# A minibinder against a Bacteroides propeller domain

A tryptophan, with the largest side chain a protein can offer, marks one edge of this binding site, among short strands and the loops that join them. It belongs to a two-component regulator propeller domain-containing protein from Bacteroides, the target of a 91-residue minibinder. Every structure and binding change described here was computed by a model, and none was measured.

Target sequence: MNYYSITTFEGLPSNTVSAIKKDASGFIWFGTKVGLCRFDGCEVKTYPLLSEDDIWSIEELDNDTLLLGTVSGLKYFSRKANSTVKLDIPSTIVKSIRKTAESQFLVGTEAGLYLVVP

Starting binder: DELKKERKEIIAGTIAAAYYLNQQELPDLLLPYAEKLEILDENTAEFRKGDITVIARRDPEDGRVYLLSITGPNISISSSPSERFKSSKDQ

Computed backbone of the complex, before any changes:
Amino acid sequence: MNYYSITTFEGLPSNTVSAIKKDASGFIWFGTKVGLCRFDGCEVKTYPLLSEDDIWSIEELDNDTLLLGTVSGLKYFSRKANSTVKLDIPSTIVKSIRKTAESQFLVGTEAGLYLVVP
Amino acid sequence: DELKKERKEIIAGTIAAAYYLNQQELPDLLLPYAEKLEILDENTAEFRKGDITVIARRDPEDGRVYLLSITGPNISISSSPSERFKSSKDQ
């Protein structure tokens, strides 16, 4: 029996699933210690531009944009453009996001709780 | 190797465990994987694919679910510090 040190060993994006969110189209998005992934029932797609982010939370902002809570900040992710934009908030580590109203989110960070209105 | 061949199943099974252990409504596309879960306790689920056994564990402090161990004919790994795998060596 072989013994391996735990890493983001090849084939597994991470040993941890920290956020799960089904989008309106039915895809399951999940966060890992090494980025964002999507599951469609047949394949797992990884998103290399986020490969160094530990994704703690995911919320759906609209039919294109996901809001990502990461250890490097709060980010928009455009599914169509496959791109991210970091939002300027006082804290870097964002662990939770909860939608409170249309386009309003409570964002839990190491520095406190913020109300974000994109 | 064996992990690469079963990557999708291991990931999908872990996602299904994450939904179940966090008491979230399971999406239909994960039903085949959730049906293979054996719940060992409120924070621990086991599932198998071929000769590989995976144990997933929910951290009760933050709700993150991690692969506690993956074992098979030529594989034995731990994905994070745990009382069982690291034993009391979790520092």
């Amino acid at each position: 029996m072989n013994y391996y040190s735990i890493t983001t060993f090849e084939g597994l994006p991470s040993n941890t699933v920290s956020a799960i969110k089904k989008d309106a189209s039915g895809f399951i998005w999940f966060g890992t210690k090494v980025g964002l992934c999507r599951f469609d029932g047949c394949e797992v797609k990884t998103y290399p531009l986020l490969s160094e982010d530990d994704i703690w939370s995911i919320e759906e902002l609209d039919n294109d944009t996901l809001l990502l809570g990461t250890v490097s900040g709060l980010k928009y992710f455009s599914r169509k453009a496959n791109s991210t934009v970091k939002l300027d908030i006082p804290s870097t580590i964002v662990k939770s996001i909860r939608k409170t109203a249309e386009s309003q989110f409570l964002v839990g960070t190491e520095a406190g709780l913020y109300l974000v209105v994109p | 190797d064996e992990l690469k061949k079963e990557r999708k199943e291991i990931i999908a099974g872990t996602i299904a465990a994450a939904y179940y252990l966090n008491q979230q409504e399971l999406p239909d596309l994960l039903l085949p994987y959730a049906e293979k879960l054996e719940i060992l306790d409120e924070n621990t689920a086991e599932f198998r694919k071929g000769d590989i056994t995976v144990i997933a564990r929910r951290d009760p402090e933050d709700g993150r679910v991690y692969l506690l161990s993956i074992t098979g004919p030529n594989i034995s790994i731990s994905s994070s510090p745990s009382e069982r795998f690291k034993s009391s060596k979790d520092q």

In the starting model, the binder's first two helices covered a greasy patch formed by target Leu12, Ile28, Phe30 and Phe39. Its fourth strand made backbone hydrogen bonds with target Asn15 and Val17, close to that tryptophan, Trp56. A script chose the replacements, and each mutant was built on and compared with the incumbent, the best design so far.

## The first helix and its surroundings

Carrying Leu3→Glu/Arg7→Lys, the binder was predicted to bind about like the incumbent, which stayed. Leu3 had rested on target Phe9, whereas glutamate only grazed it. Arg7 had hydrogen-bonded to the backbone of target Gly11, and lysine bonded to that of Glu10 instead while leaning on Phe9. One long, positive side chain apparently could stand in for another here.

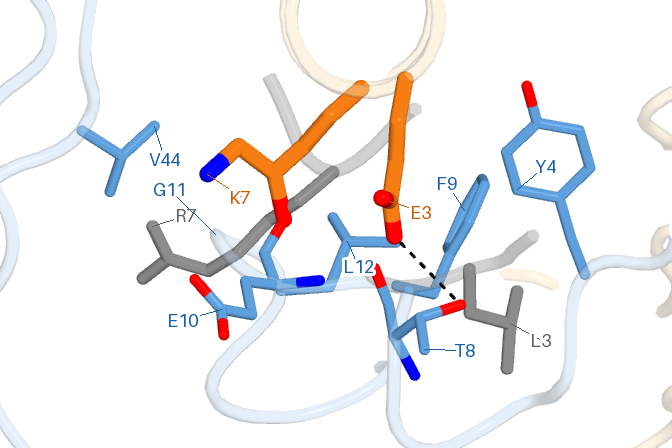
Arg7→Lys and Leu3→Glu near target Phe9, Glu10 and Gly11, with old side chains gray, new ones orange and target residues blue. Only one of the repeated predictions is pictured each time, with dashes for its possible hydrogen bonds; only those that persist from model to model count as bonds in the text.

Following Leu3→Glu/Ser78→Gln, the target was expected to be bound about as well as before, so neither replacement was kept. Glu3 had no lasting target contact this time, and position 78 went from brushing target Tyr4 to brushing Ser5 and Ile6. The hydrophobic contact of Leu3 again looked dispensable.

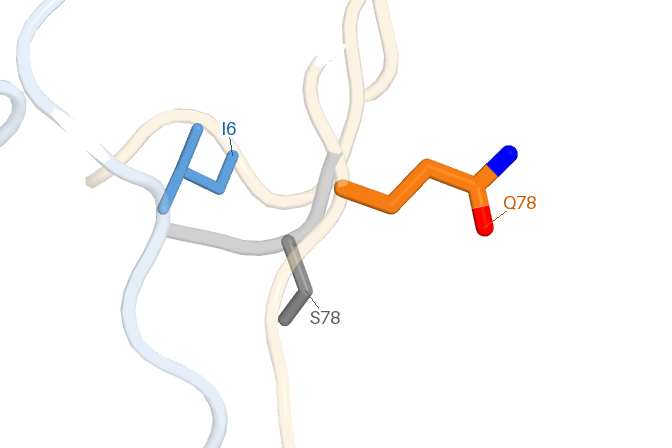
Ser78→Gln beside target Ile6.

When Ala12→Phe/Gln24→Val went into the binder, predicted affinity fell. Ala12 had sat against target Phe39, and Gln24, in a loop, against target Ile20. The model could not place this mutant reliably, leaving no new contacts to read. A ring may have been too bulky where a methyl group had fitted, but the valine could also have been responsible.

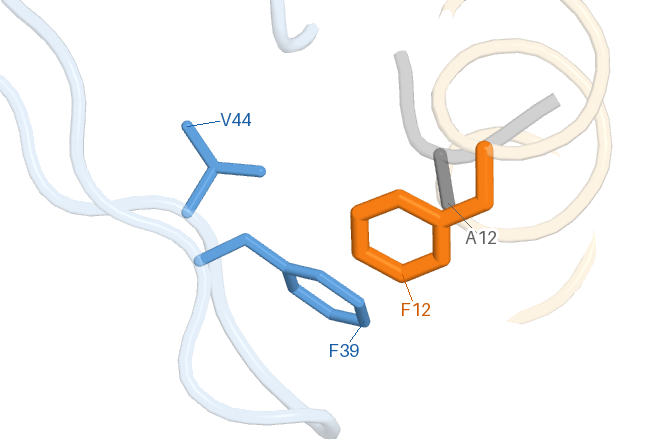
Ala12→Phe near target Phe39 and Val44.

Versus the incumbent, Ile11→Val/Glu83→Ser bound far better in the model and took its place. Ile11 had reached target Leu12, Phe30 and Val44, while the shorter valine lay against Glu10 and Leu12. The binder shifted, bringing its Ala18 onto target Val17 and its Tyr19 onto target Lys21 and Lys22. Position 83, in the third helix, stayed clear of the target. Trimming the side chain at 11 may have let the first helix settle differently, although neither replacement was tested alone.

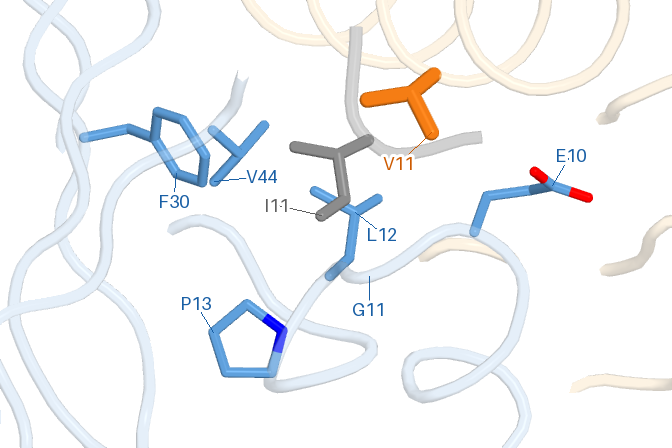
Ile11→Val among target Glu10, Leu12, Phe30 and Val44.

Computed affinity following Arg7→Tyr/Leu29→Ile decreased sharply, and no dependable binding arrangement emerged. In the new incumbent, Arg7 formed a salt bridge with target Glu10, and Leu29, in the second helix, lay along target Phe39, Asp40 and Gly41. Tyrosine lacks the charge for that bridge, and isoleucine branches closer to the backbone than leucine, so either could have upset the fit.

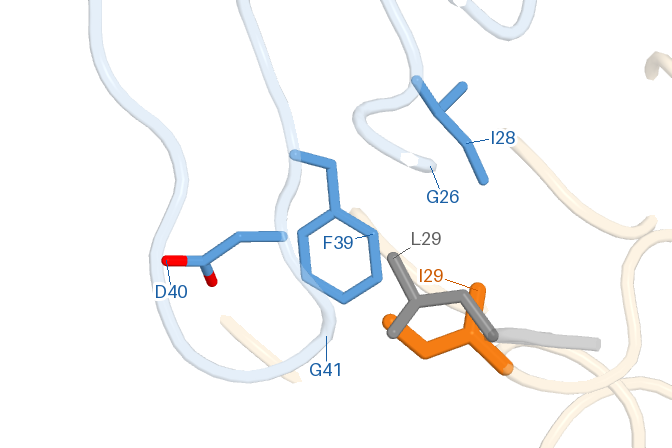
Leu29→Ile near target Ile28, Phe39, Asp40 and Gly41.

## The tryptophan edge and the binder's tail

With Pro27→Tyr/Arg64→Met, the binder was predicted to bind far worse than the incumbent, and its position on the target became uncertain. Pro27, in a loop, had touched target Lys22 and Ile28. Arg64, on the fourth strand, had lain against target Trp56, hydrogen-bonded to Ser18 and formed a salt bridge with Asp54, despite the like charge of nearby Lys33. Methionine offers reach without that polar chemistry, and losing proline may also have loosened the loop.

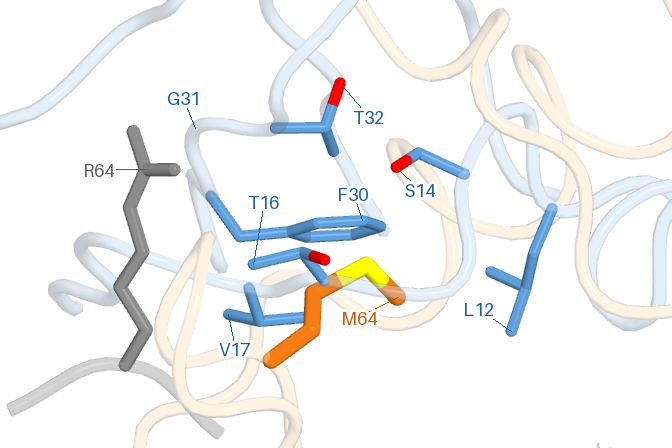
Arg64→Met, with the mutant laid onto the earlier design's pose, near target Ser14, Thr16 and Val17.

After Asp62→Leu/Arg64→Leu, the target was expected to be bound far more weakly, again without a trustworthy pose. Both original binder residues had contacted target Trp56. Leucines might seem natural partners for an aromatic ring, but they could not supply arginine's bonds to target Ser18 and Asp54. This edge probably needed more than a greasy surface.

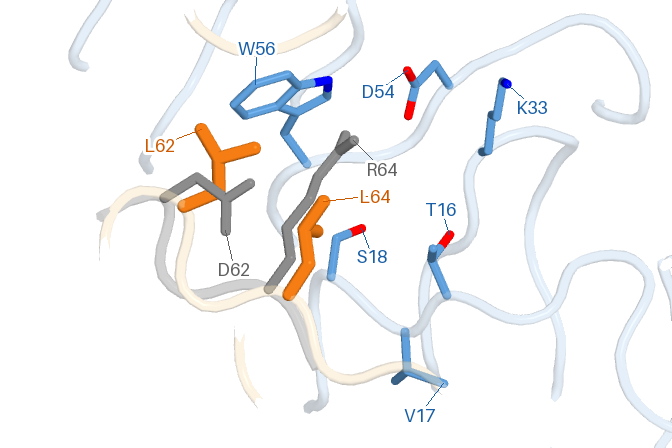
Arg64→Leu and Asp62→Leu around target Ser18, Lys33, Asp54 and Trp56.

Putting Ser78→Phe/Phe85→His into the binder left predicted affinity about level, and the incumbent stood. Neither original residue had held a contact with the target. Phe78 reached from its loop to target Met1, while His85, in the third helix, remained out of touch. Added contact at the target's very tip seemed to be worth little.

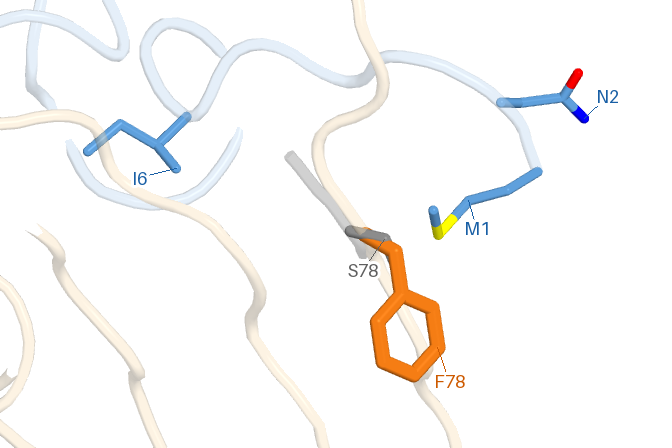
Ser78→Phe near target Met1, Asn2 and Ile6.

Against the incumbent, Phe85→Asn/Lys89→Gly bound far worse in the model. Neither position engaged the target before or after, yet the binder moved. Its Lys8 lost a salt bridge to target Glu43, and its Tyr19 left target Lys21 and Lys22, while its Val11 and Leu67 picked up target Val44 and Leu12, respectively. The contacts did not explain how such remote replacements produced the shift.

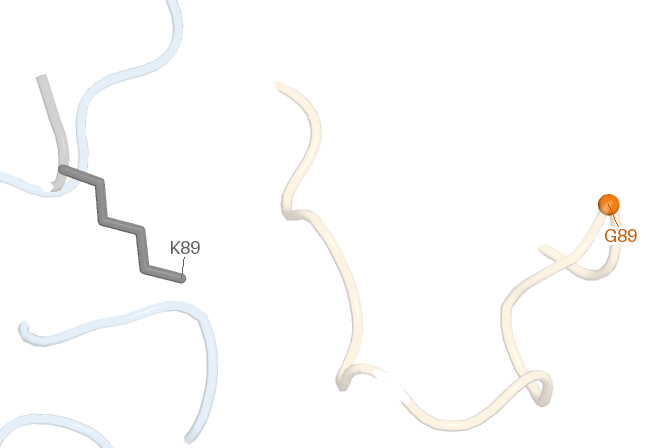
Lys89→Gly, with the old binder laid onto the new pose and no target residue close enough to draw.

## The second helix and the target's Ser18 strand

Predicted affinity following Leu30→Phe/Ser87→Thr increased, making this mutant the incumbent. Phe30, in the binder's second helix, met the same target residues as leucine had, Ile28 and Phe39, while binder Pro27 and Leu29 gave up some neighboring contacts. Position 87 stayed off the interface. A broad aromatic ring plausibly covered this hydrophobic patch more fully, though its share of the gain was not isolated.

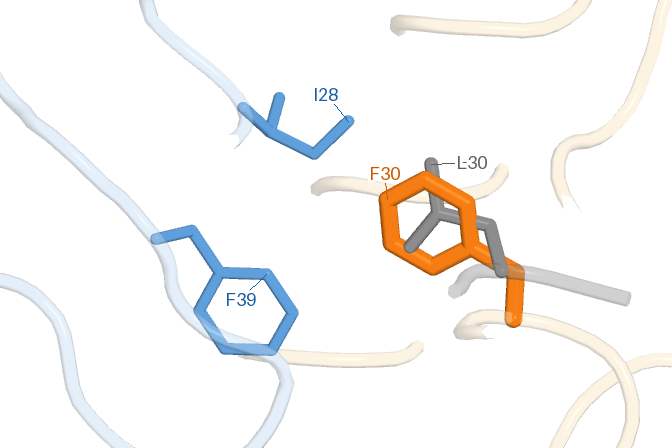
Leu30→Phe against target Ile28 and Phe39.

Bearing Tyr33→Trp/Arg64→His, the binder was predicted to bind far worse, and the model found no convincing placement for it. Tyr33, in the second helix, had only skimmed target Gly41. Histidine is shorter than arginine and mostly neutral, so it was unlikely to span target Ser18, Asp54 and Trp56. Methionine, leucine and histidine at 64 had now all accompanied large losses, implicating the missing arginine, although each came with another replacement.

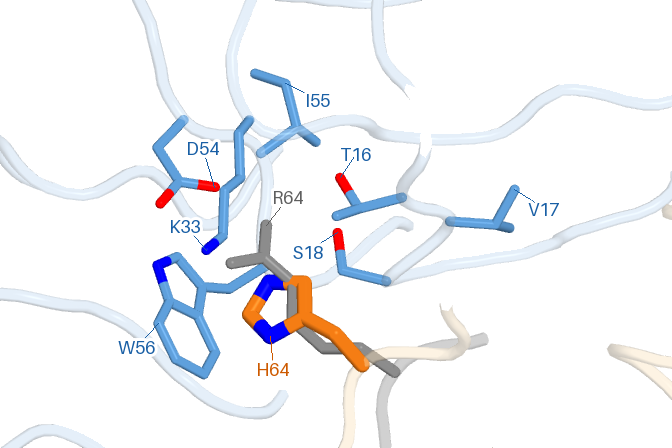
Arg64→His near target Ser18, Lys33, Asp54 and Trp56.

Following Asn22→Lys/Thr87→Ser, the target was expected to be bound better, and this mutant became the incumbent, with the original serine back at 87. In the binder's first helix, Lys22 kept asparagine's contact with target Ile20 and added a hydrogen bond to the backbone of target Ser18. Binder Pro73 also met target Asn2. Lysine's long hydrocarbon stem and polar tip seemed suited to this spot, but the reversion at 87, which made no contact, may have contributed.

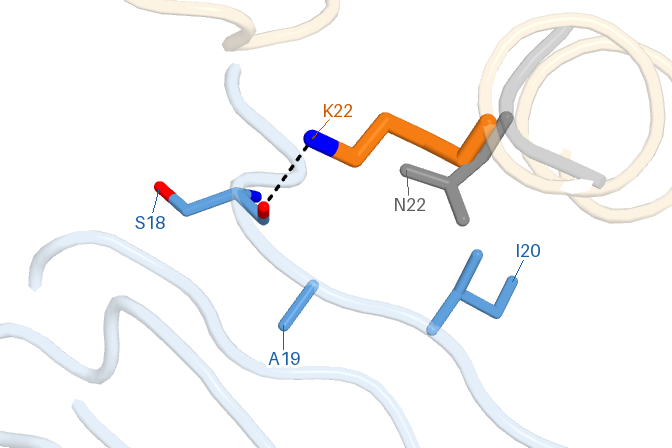
Asn22→Lys alongside target Ser18, Ala19 and Ile20.

## Along the first helix

When Ile15→Leu/Lys89→Tyr was introduced, predicted affinity fell steeply. Ile15 had nestled among target Leu12, Phe30 and Phe39. Leucine kept only Phe30 of these and touched Val44 instead. The binder shifted, pulling its Tyr19 off target Lys21 and Lys22 and breaking its Gln23 hydrogen bond to the backbone of target Ile20. Position 89, in the tail, contacted nothing on the target.

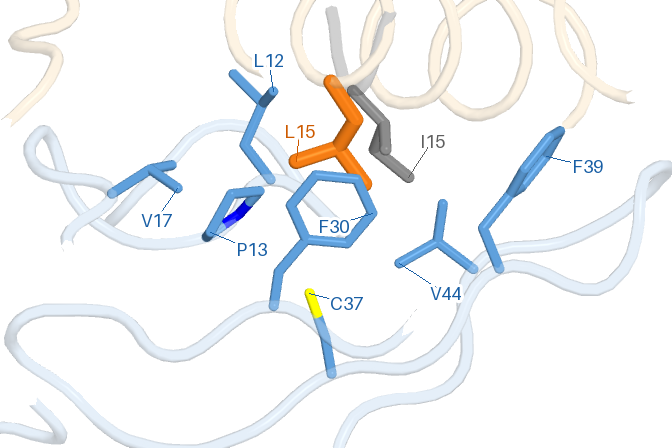
Ile15→Leu among target Leu12, Phe30, Phe39 and Val44.

Compared with the incumbent, Ile15→Leu/Ser87→Thr also bound far worse in the model. Leu15 again traded target Leu12 and Phe39 for Val44, and binder Tyr19 and Gln23 lost the same contacts, while Thr87 stayed away from the target. The same rearrangement with a different partner replacement pointed toward position 15. Leucine and isoleucine are equal in size, so this pocket probably discriminated by branching.

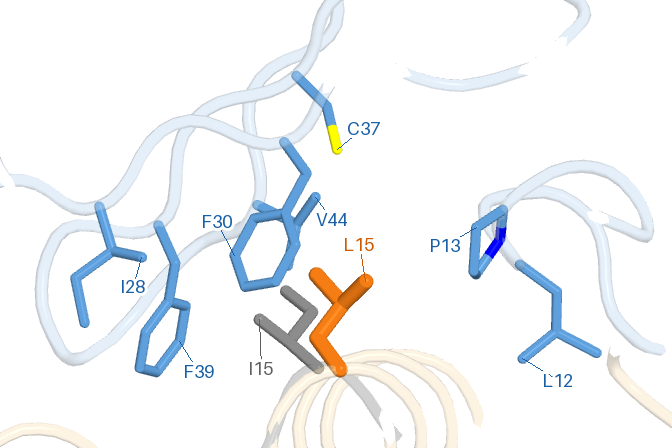
Ile15→Leu near target Leu12, Ile28, Phe30, Phe39 and Val44.

Modelled affinity following Thr14→Ile/Lys89→Tyr decreased. Thr14 had lain against target Phe9, but isoleucine met target Leu12, which binder Ile15 no longer touched. Binder Val54 and Ser69 also lost target Phe9, although Ile70 gained it. The larger side chain may have disturbed the fit around that ring, but an indirect effect of Tyr89, still off the interface, could not be excluded.

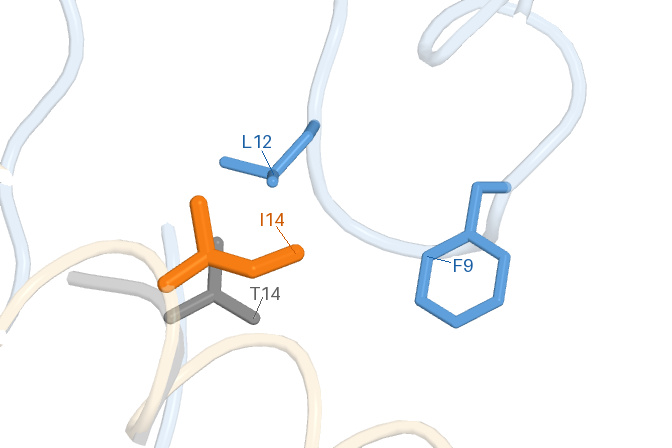
Thr14→Ile near target Phe9 and Leu12.

Carrying Lys49→Phe/Lys89→Tyr, the binder was predicted to bind worse than the incumbent. Neither position 49, on the second strand, nor 89 had a stable target contact in either design. Even so, the pose changed, with binder Val54 and Ser69 leaving target Phe9 and binder Pro73 leaving target Asn2. The cause was not evident from the contacts, though every mutant lacking Lys89 had fared worse.

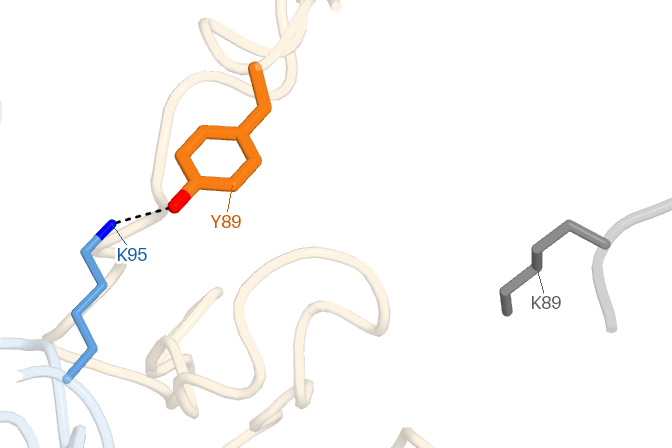
Lys89→Tyr, with the old binder laid onto the new pose, near target Lys95.

After Gln23→Phe/Ser87→Thr, the target was expected to be bound far less well. Gln23 had hydrogen-bonded to the backbone of target Ile20. Phenylalanine could lean on that residue but had no group to make the bond. Binder Tyr19 also lost target Lys21 and Lys22, and binder Ile15 lost target Leu12. Thr87 again made no contact, so the missing polar anchor was the likelier, though unproven, explanation.

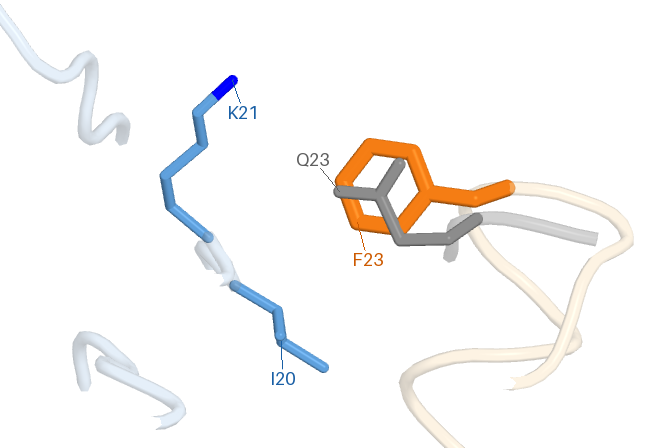
Gln23→Phe beside target Ile20 and Lys21.

## What this target wants

The best design carried Ile11→Val/Asn22→Lys/Leu30→Phe/Glu83→Ser. It was predicted to bind far better than the starting binder, with a confidently modelled interface.

Final binder: DELKKERKEIVAGTIAAAYYLKQQELPDLFLPYAEKLEILDENTAEFRKGDITVIARRDPEDGRVYLLSITGPNISISSSPSSRFKSSKDQ

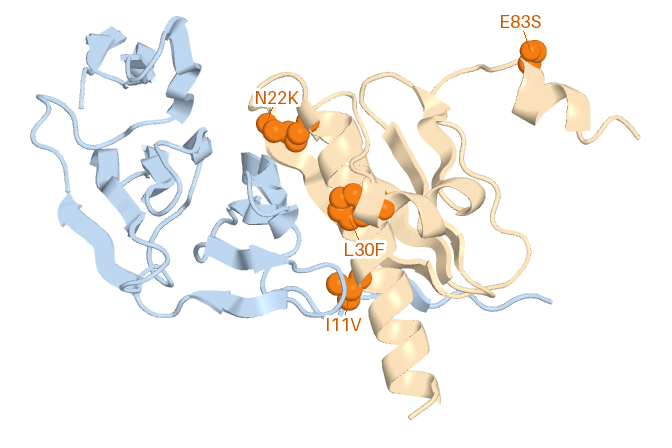
The final complex, with the target pale blue, the binder pale orange and side chains that differ from the start shown as orange spheres.

The predictions favored closely fitted hydrophobic side chains over target Leu12, Ile28, Phe30 and Phe39, with the binder offering a compact Val11, a small Ala12, a beta-branched Ile15, Leu29 and an aromatic Phe30. Binder Thr14 sat against target Phe9, and binder Tyr19 spanned target Ile20 to Lys22.

Around that core, they favored long polar side chains: binder Arg64 for target Ser18, Asp54 and Trp56, binder Lys22 and Gln23 for exposed target backbone, and binder Arg7 and Lys8 for target Glu10 and Glu43. The binder's fourth strand added backbone hydrogen bonds to target Ser5, Thr7, Asn15 and Val17.

Because replacements came in pairs, these preferences remain inferences. Binder positions 3 and 78 looked permissive. The predictions argued against replacing Arg64, swapping Ile15 for leucine, adding bulk at 12 or 14, trading polar anchors for aromatic rings, and assuming that residues off the interface, such as Lys89, are free to change.